User: A methionine on a target helix sits against two leucines of my starting nanobody. The target is a bacterial protein, the putative host cell surface-exposed lipoprotein Ltp-like HTH region domain-containing protein.

Target: MDFFKVAMTAVLFVSAPTWAGDLTGPQNNAVRSAKQYLSMQGFSRNGLIRQLSSEAGDGYTVADATVAVDSLNVDWNQQAVKSAKQYLSIQGFSCKGLIRQLSSNAGDRYTVSQATYGARQADAC

Starting nanobody: QLQLVESGGGLVQAGGSMRLSCAASRNIAIFTMGWHRQAPGKQRELVAKIRLLKPTYADSVKGRFTISRDNTKNTVYLQMNSLKVEDTAVYYCAAYLPGLGVTYWGQGTQVTVSS

A model of the two together, with the target as the first chain:
């Protein structure tokens, strides 16, 4: 009886890639690392994945970093607000300059929509 | 607007240790923080930098120097062990934002390693 239901009833302790909700050991470690980074500053989705998967840094695979970051259900618009306010606490920015800093590949890698939202909510626009 | 103030330099014998501190006037979490040095007659060179939790070192100091940061105190440290006469220089704290291209510098602290 268990042979035909194992694929459907392996919910208790199986951490297969195809089952929702379970993270692998490396992915759980990446979640811990991601939370630590988010406690330090605002991050975009792509910026946080880059930070976790950098070759000289944390060394997670891009795949594991992506799963870990997406598991956190981060509000990326609110992250953009946090990042915008952090920049403005250091120096002034024009609306266009702040959006460029937030959305550029050399900067924070927010989408333009997220960067615009962040800059507007931080009163730079 | 970001001000950086180095401290902890001085005279030390070769083989000795020294810890430099760099106090920042504002939150430094978004910066890459670094230490540079300039020996007499030489160009300023990178010694160590740290972005978030990831340190990077010049080859000449790997295994002897450790950069660290304490964001709750807005402070960056350079622990220097096994010092050599060649480490004699003015050491500068720096703060850099990769996408912005702006670097803030401290005024420097002298480190002198005597034989």
């Amino acid at each position: 009886m268990d042979f035909f239901k194992v694929a459907m009833t392996a919910v208790l302790f199986v951490s297969a890639p195809t089952w929702a909700g379970d993270l692998t050991g490396p992915q759980n470690n990446a979640v811990r690392s991601a939370k630590q980074y988010l406690s330090m500053q605002g991050f975009s989705r792509n910026g946080l994945i880059r930070q976790l998967s950098s070759e000289a840094g944390d060394g997670y695979t891009v795949a594991d970093a992506t799963v870990a970051v997406d598991s956190l259900n981060v509000d990326w618009n609110q992250q953009a607000v946090k990042s915008a306010k952090q920049y403005l606490s250091i120096q002034g920015f024009s609306c266009k300059g702040l959006i460029r800093q937030l959305s550029s590949n050399a900067g924070d890698r927010y989408t333009v929509s997220q960067a615009t939202y962040g800059a507007r909510q931080a009163d730079a626009c | 607007q970001l001000q950086l103030v180095e401290s902890g330099g001085g005279l030390v014998q070769a083989g000795g240790s020294m810890r430099l501190s760099c106090a920042a006037s504002r939150n430094i979490a978004i910066f890459t923080m670094g230490w540079h040095r300039q020996a007499p007659g030489k160009q300023r060179e990178l010694v160590a930098k740290i972005r978030l939790l990831k340190p990077t070192y010049a080859d000449s100091v790997k295994g002897r120097f450790t950069i660290s940061r304490d964001n709750t105190k807005n402070t960056v440290y350079l622990q220097m062990n096994s010092l050599k006469v060649e480490d004699t220089a003015v050491y500068y704290c720096a703060a850099y934002l990769p996408g912005l291209g702006v670097t803030y510098w401290g005024q420097g602290t002298q480190v002198t390693v005597s034989s």

Expert: That is target Met40, beside binder Leu52 and Leu53 in CDR2, with each chain numbered sequentially. Every structure and outcome here is computed rather than measured. Each step edits the incumbent, the best binder design so far.

User: Leu52 contacts target Tyr37, Met40, Gln41, Phe43 and Gln51, while Leu53 contacts target Gln36, Tyr37 and Met40. How should Leu52Gly + Leu53Gly affect complex formation?

Expert: It is predicted to be disfavoured. No reliable pose emerges, plausibly because glycines leave this largely nonpolar patch uncovered.

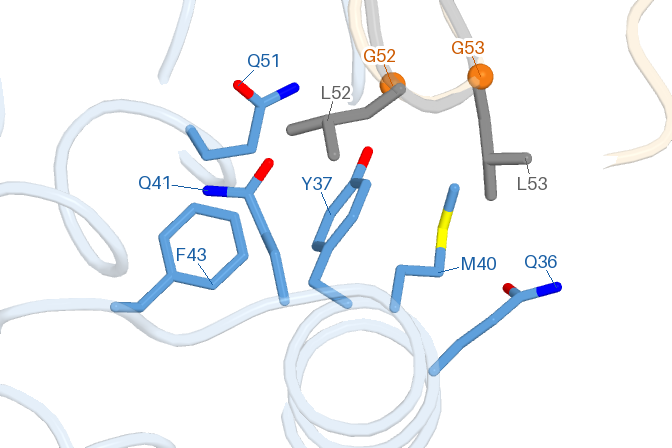
Leu52Gly + Leu53Gly on the incumbent's pose, with old side chains gray, new ones orange and target residues, including Tyr37 and Met40, blue. Each close-up shows one of several predicted models, with close polar atoms joined by dashes; only those that persist from model to model count as bonds in the text.

User: Binder Tyr104 hydrogen-bonds to target Gln91, and Leu52 covers the Met40 patch. Is Leu52Ile + Tyr104Gln likely to strengthen binding?

Expert: No, it is predicted to weaken it, and the new contacts are uncertain. Isoleucine branches nearer the backbone and may fit poorly, or glutamine may miss the hydrogen bond.

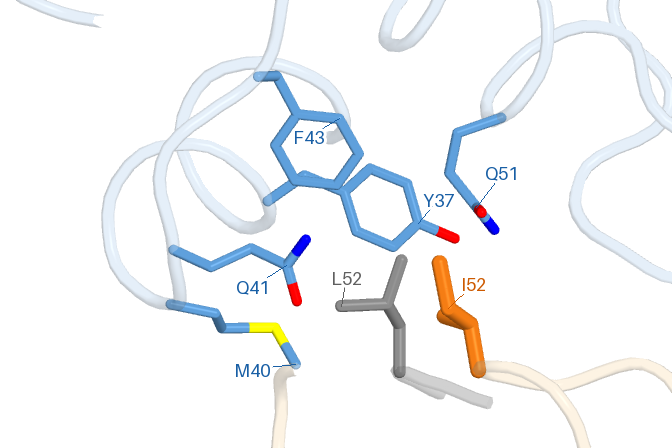
Leu52Ile beside target Tyr37, Met40 and Phe43.

User: With those same contacts at stake, is Leu52Ile + Tyr104Trp tighter, looser or the same?

Expert: Looser, by prediction, with no dependable placement. Isoleucine is the shared suspect, although both variants also remove Tyr104.

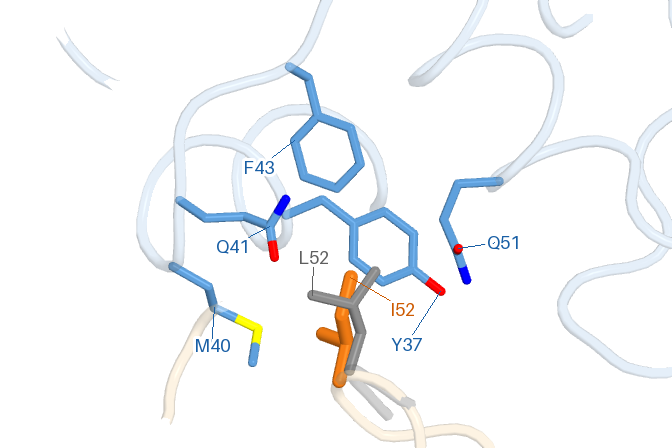
Leu52Ile on the incumbent's pose, near target Tyr37 and Phe43.

User: Binder Ile30 touches target Gln41, Gln86 and Tyr87. Is Ile30Asn + Leu52Lys, which also alters the leucine on the Met40 patch, predicted to bind better?

Expert: No, predicted worse, so the starting design stays. The pose is unresolved, but burying an amide and a charge in place of hydrocarbon could be costly.

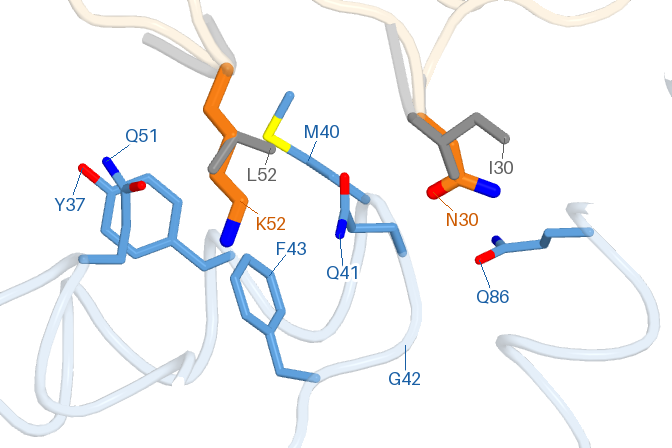
Ile30Asn + Leu52Lys on the incumbent's pose, near target Met40, Gln41 and Gln86.

User: Binder Ala29 grazes target Met40 and Gln41, and Gly99 grazes target Gln101 and Ala106. What does Ala29Gly + Gly99Ala do to complex formation?

Expert: It is predicted to be favoured, and this becomes the incumbent. Gly29 keeps the same light touch, and Ala99 has no lasting contact. Elsewhere, binder Arg69 gains target Met40, Leu100 gains target Gln91, and Ile30 loses target Gln41. The edited residues' own contacts don't explain the gain; the loops may settle differently.

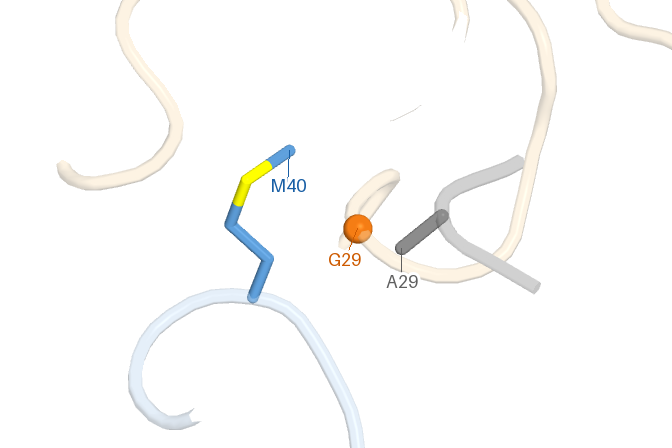
Ala29Gly beside target Met40.

User: Ile30 now rests against target Tyr87 and Ile90, while binder Thr103 has no stable partner. Is Ile30Arg + Thr103Ser likely to strengthen binding?

Expert: No, much weaker binding is predicted, without a trustworthy pose. Arginine may be too long and charged for that nonpolar surface, though serine could contribute.

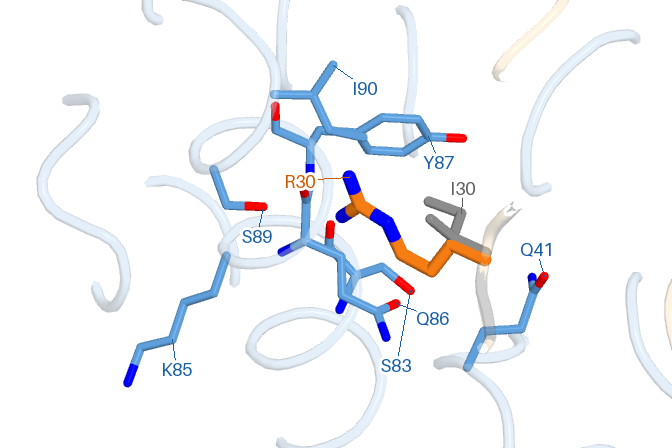
Ile30Arg on the incumbent's pose, near target Gln86, Tyr87 and Ile90.

User: Leu53 lies against target Gln36, Tyr37 and Met40, and Leu100 against target Tyr87, Ile90, Gln91 and Phe93. What is the verdict on Leu53Glu + Leu100Ile?

Expert: Far looser, as modelled, with the contacts unclear. A charge on one hydrophobic patch and altered branching on the other could each spoil the fit.

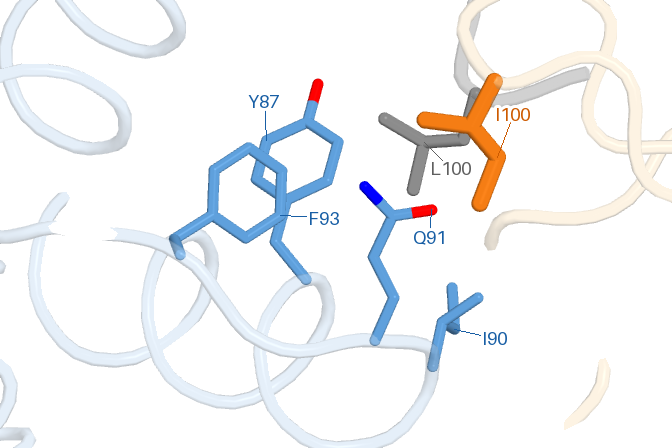
Leu100Ile on the incumbent's pose, near target Tyr87 and Phe93.

User: Is Ile30Thr + Leu52Thr the better binder, given that the old residues cover target Ile90 and Met40, respectively?

Expert: No, predicted far worse, and it cannot be placed reliably. Threonine is smaller and more polar, so it probably covers these surfaces less well.

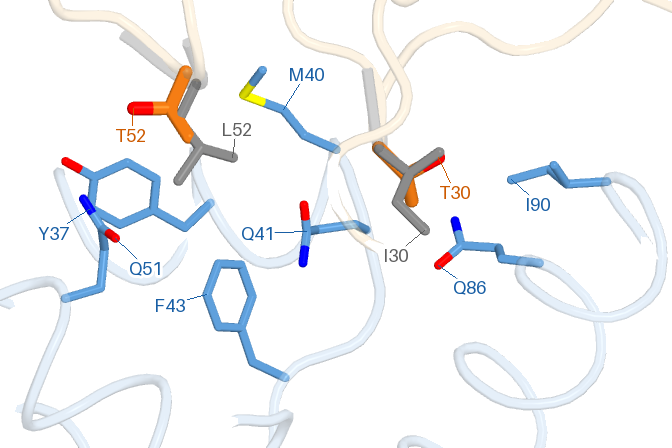
Ile30Thr + Leu52Thr on the incumbent's pose, near target Met40, Phe43 and Ile90.

User: Leu100 sits on the target's Tyr87 patch, and Tyr104 now only brushes target Ile90. Predict complex formation for Leu100Phe + Tyr104Phe.

Expert: It is predicted to be strongly disfavoured, with no clear arrangement. A rigid ring may not fit leucine's space, although the lost tyrosine hydroxyl could also matter.

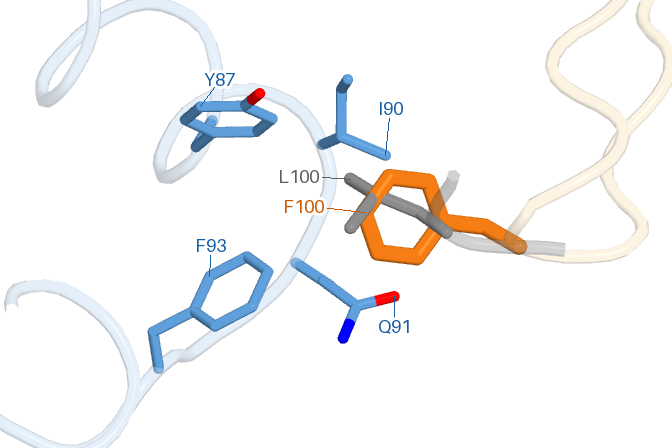
Leu100Phe beside target Tyr87, Ile90 and Phe93.

User: Binder Arg26 hydrogen-bonds to the backbone of target Ser89. Is Arg26His + Leu100His, also changing the leucine on the Tyr87 patch, likely to strengthen binding?

Expert: No, it is expected to weaken it greatly. The geometry is uncertain, but histidine may be too short at 26 or too polar at 100.

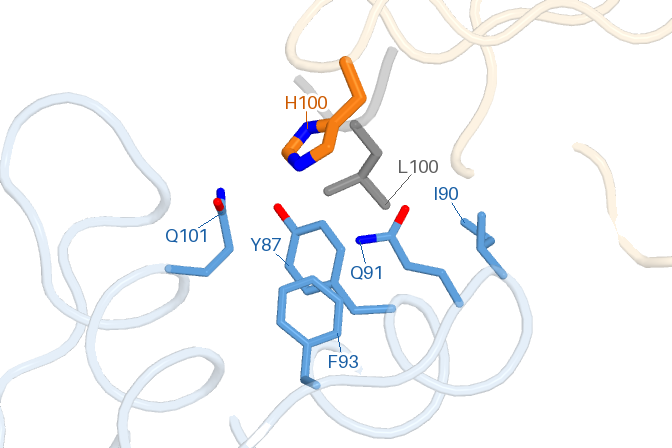
Leu100His on the incumbent's pose, near target Tyr87, Gln91 and Phe93.

User: Gly29 skims target Met40 and Gln41, and Leu100 meets the Tyr87 patch. Is Gly29Leu + Leu100Phe tighter, looser or the same?

Expert: Much looser in the prediction, with no settled pose. Phe100 is again a suspect, but leucine at 29 might crowd CDR1.

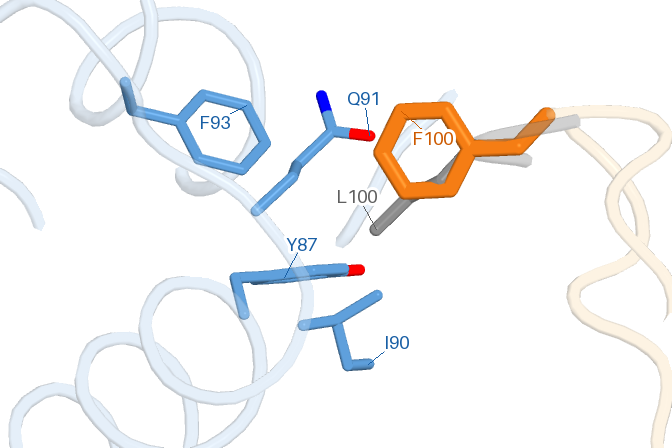
Leu100Phe on the incumbent's pose, near target Ile90 and Phe93.

User: Gly29Asp + Ile30Pro replaces the glycine near target Met40 and the isoleucine on target Tyr87 and Ile90. Is it the better binder?

Expert: No, predicted far worse, and its contacts cannot be assigned. Losing a flexible glycine while adding a rigid proline may distort the loop.

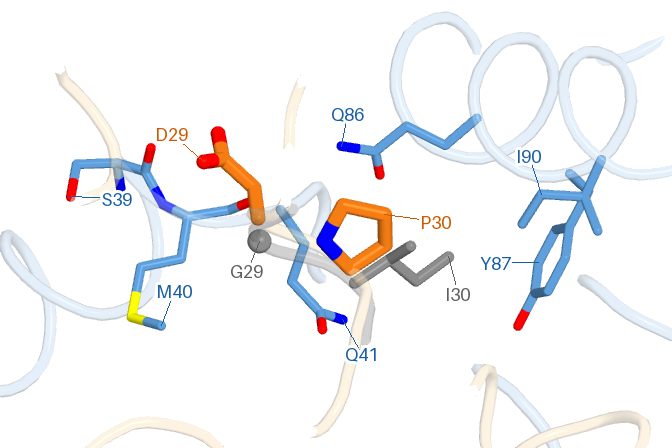
Gly29Asp + Ile30Pro on the incumbent's pose, near target Met40, Gln41 and Tyr87.

User: Leu52 and Leu100 occupy the target's Met40 and Tyr87 patches. How does complex formation fare with Leu52Gly + Leu100Asp?

Expert: It is predicted to be heavily disfavoured, with no convincing docking. One patch presumably loses its cover while the other faces a charge that is costly to bury.

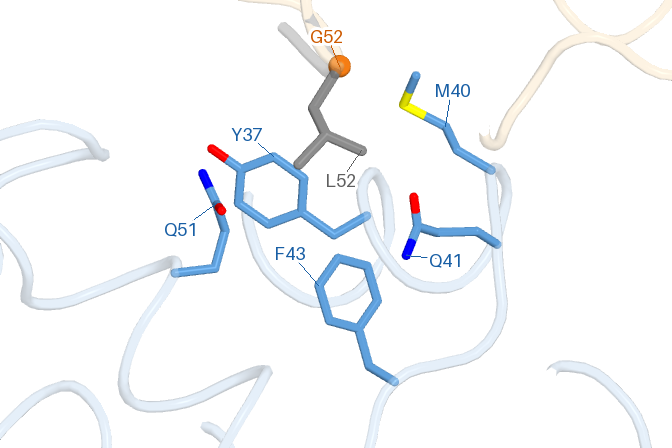
Leu52Gly on the incumbent's pose, near target Tyr37, Met40 and Phe43.

User: Ile30 and Leu100 both touch target Tyr87 and Ile90. Is Ile30Ser + Leu100Met likely to strengthen binding?

Expert: No, a large weakening is predicted, and the pose is doubtful. Serine gives up nonpolar bulk, and flexible methionine may not reproduce leucine's shape.

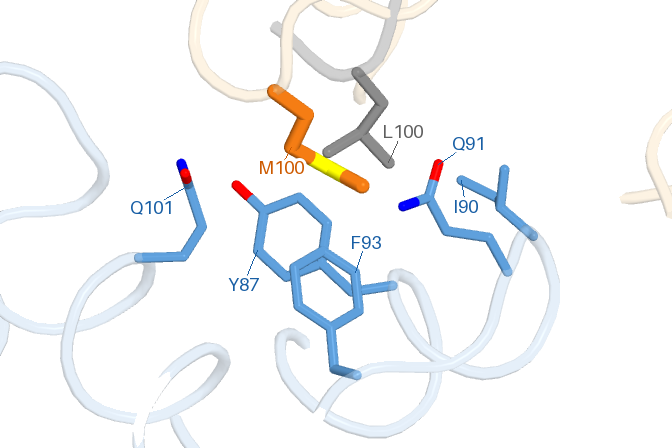
Leu100Met beside target Tyr87, Ile90 and Phe93.

User: Gly29 lightly touches target Met40 and Gln41, and binder Leu97 just reaches target Ile90. Your verdict on Gly29Val + Leu97Lys?

Expert: Far looser, as computed, with no secure placement. Valine may strain CDR1, or lysine may bring charge against a hydrophobic surface.

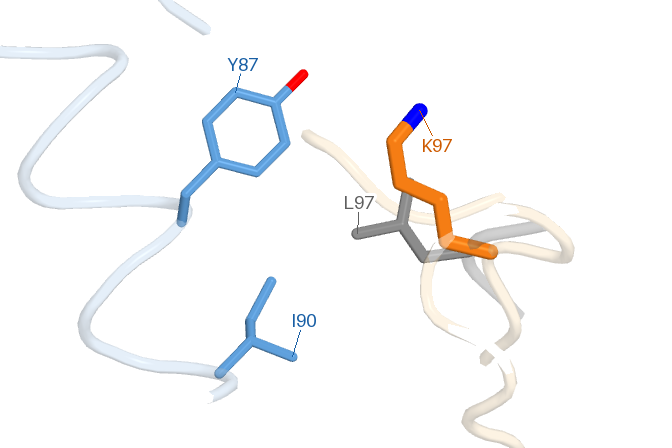
Leu97Lys on the incumbent's pose, near target Tyr87 and Ile90.

User: Arg26 bonds to the target's Ser89 backbone, and Leu52 fills the Met40 patch. Is Arg26Thr + Leu52Trp the better binder?

Expert: No, predicted much worse, with the interface undefined. Tryptophan may be too bulky, and threonine probably cannot reach as arginine does.

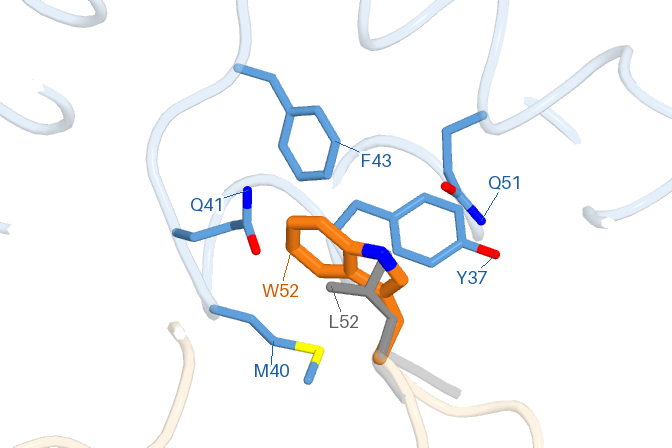
Leu52Trp on the incumbent's pose, near target Tyr37, Met40 and Phe43.

User: Leu97 only grazes target Ile90, and binder Pro98 has no consistent contact. Predict complex formation for Leu97Phe + Pro98Glu.

Expert: It is predicted to be strongly favoured, and both edits join the incumbent. Phe97 nestles against target Tyr87 and Ile90, while Glu98 finds no regular partner. Binder Ile30 regains target Gln41 and loses Tyr87. The ring plausibly fills space that leucine leaves open, but removing proline may also relax CDR3, so neither edit takes sole credit.

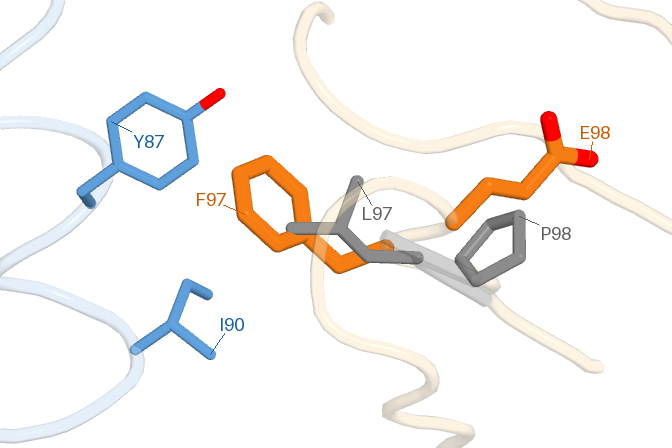
Leu97Phe + Pro98Glu beside target Tyr87 and Ile90.

User: Which design is best overall, and what does this target want?

Expert: The best carries Ala29Gly + Leu97Phe + Pro98Glu + Gly99Ala. It is predicted to bind far better than the start, with moderate confidence in its interface.

Final nanobody: QLQLVESGGGLVQAGGSMRLSCAASRNIGIFTMGWHRQAPGKQRELVAKIRLLKPTYADSVKGRFTISRDNTKNTVYLQMNSLKVEDTAVYYCAAYFEALGVTYWGQGTQVTVSS

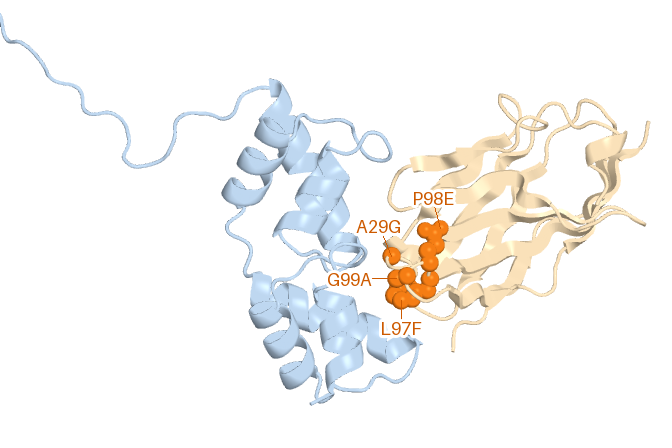
The final complex, with the target pale blue, the binder pale orange and side chains that differ from the start as orange spheres.

The predictions favour closely fitted hydrophobic side chains on two target patches. Binder Leu52 and Leu53 cover the one around Tyr37 and Met40. Binder Phe97 and Leu100 cover the one around Tyr87 and Ile90, helped by binder Phe31 and Val102. Binder Ile30 bridges the two through target Gln41 and Gln86, and framework Arg69 leans on target Met40.

Long polar side chains supply the modelled hydrogen bonds: binder Arg26 to target Ser89, Arg51 to target Gln51, and Lys54 to the backbone of target Ala56.

The predictions also favour keeping binder Arg26, Gly29 and Ile30. They argue against charged or small polar residues at the hydrophobic positions, and even against other hydrophobic shapes at 52 and 100. Because all edits come in pairs, these preferences at single positions remain inferences.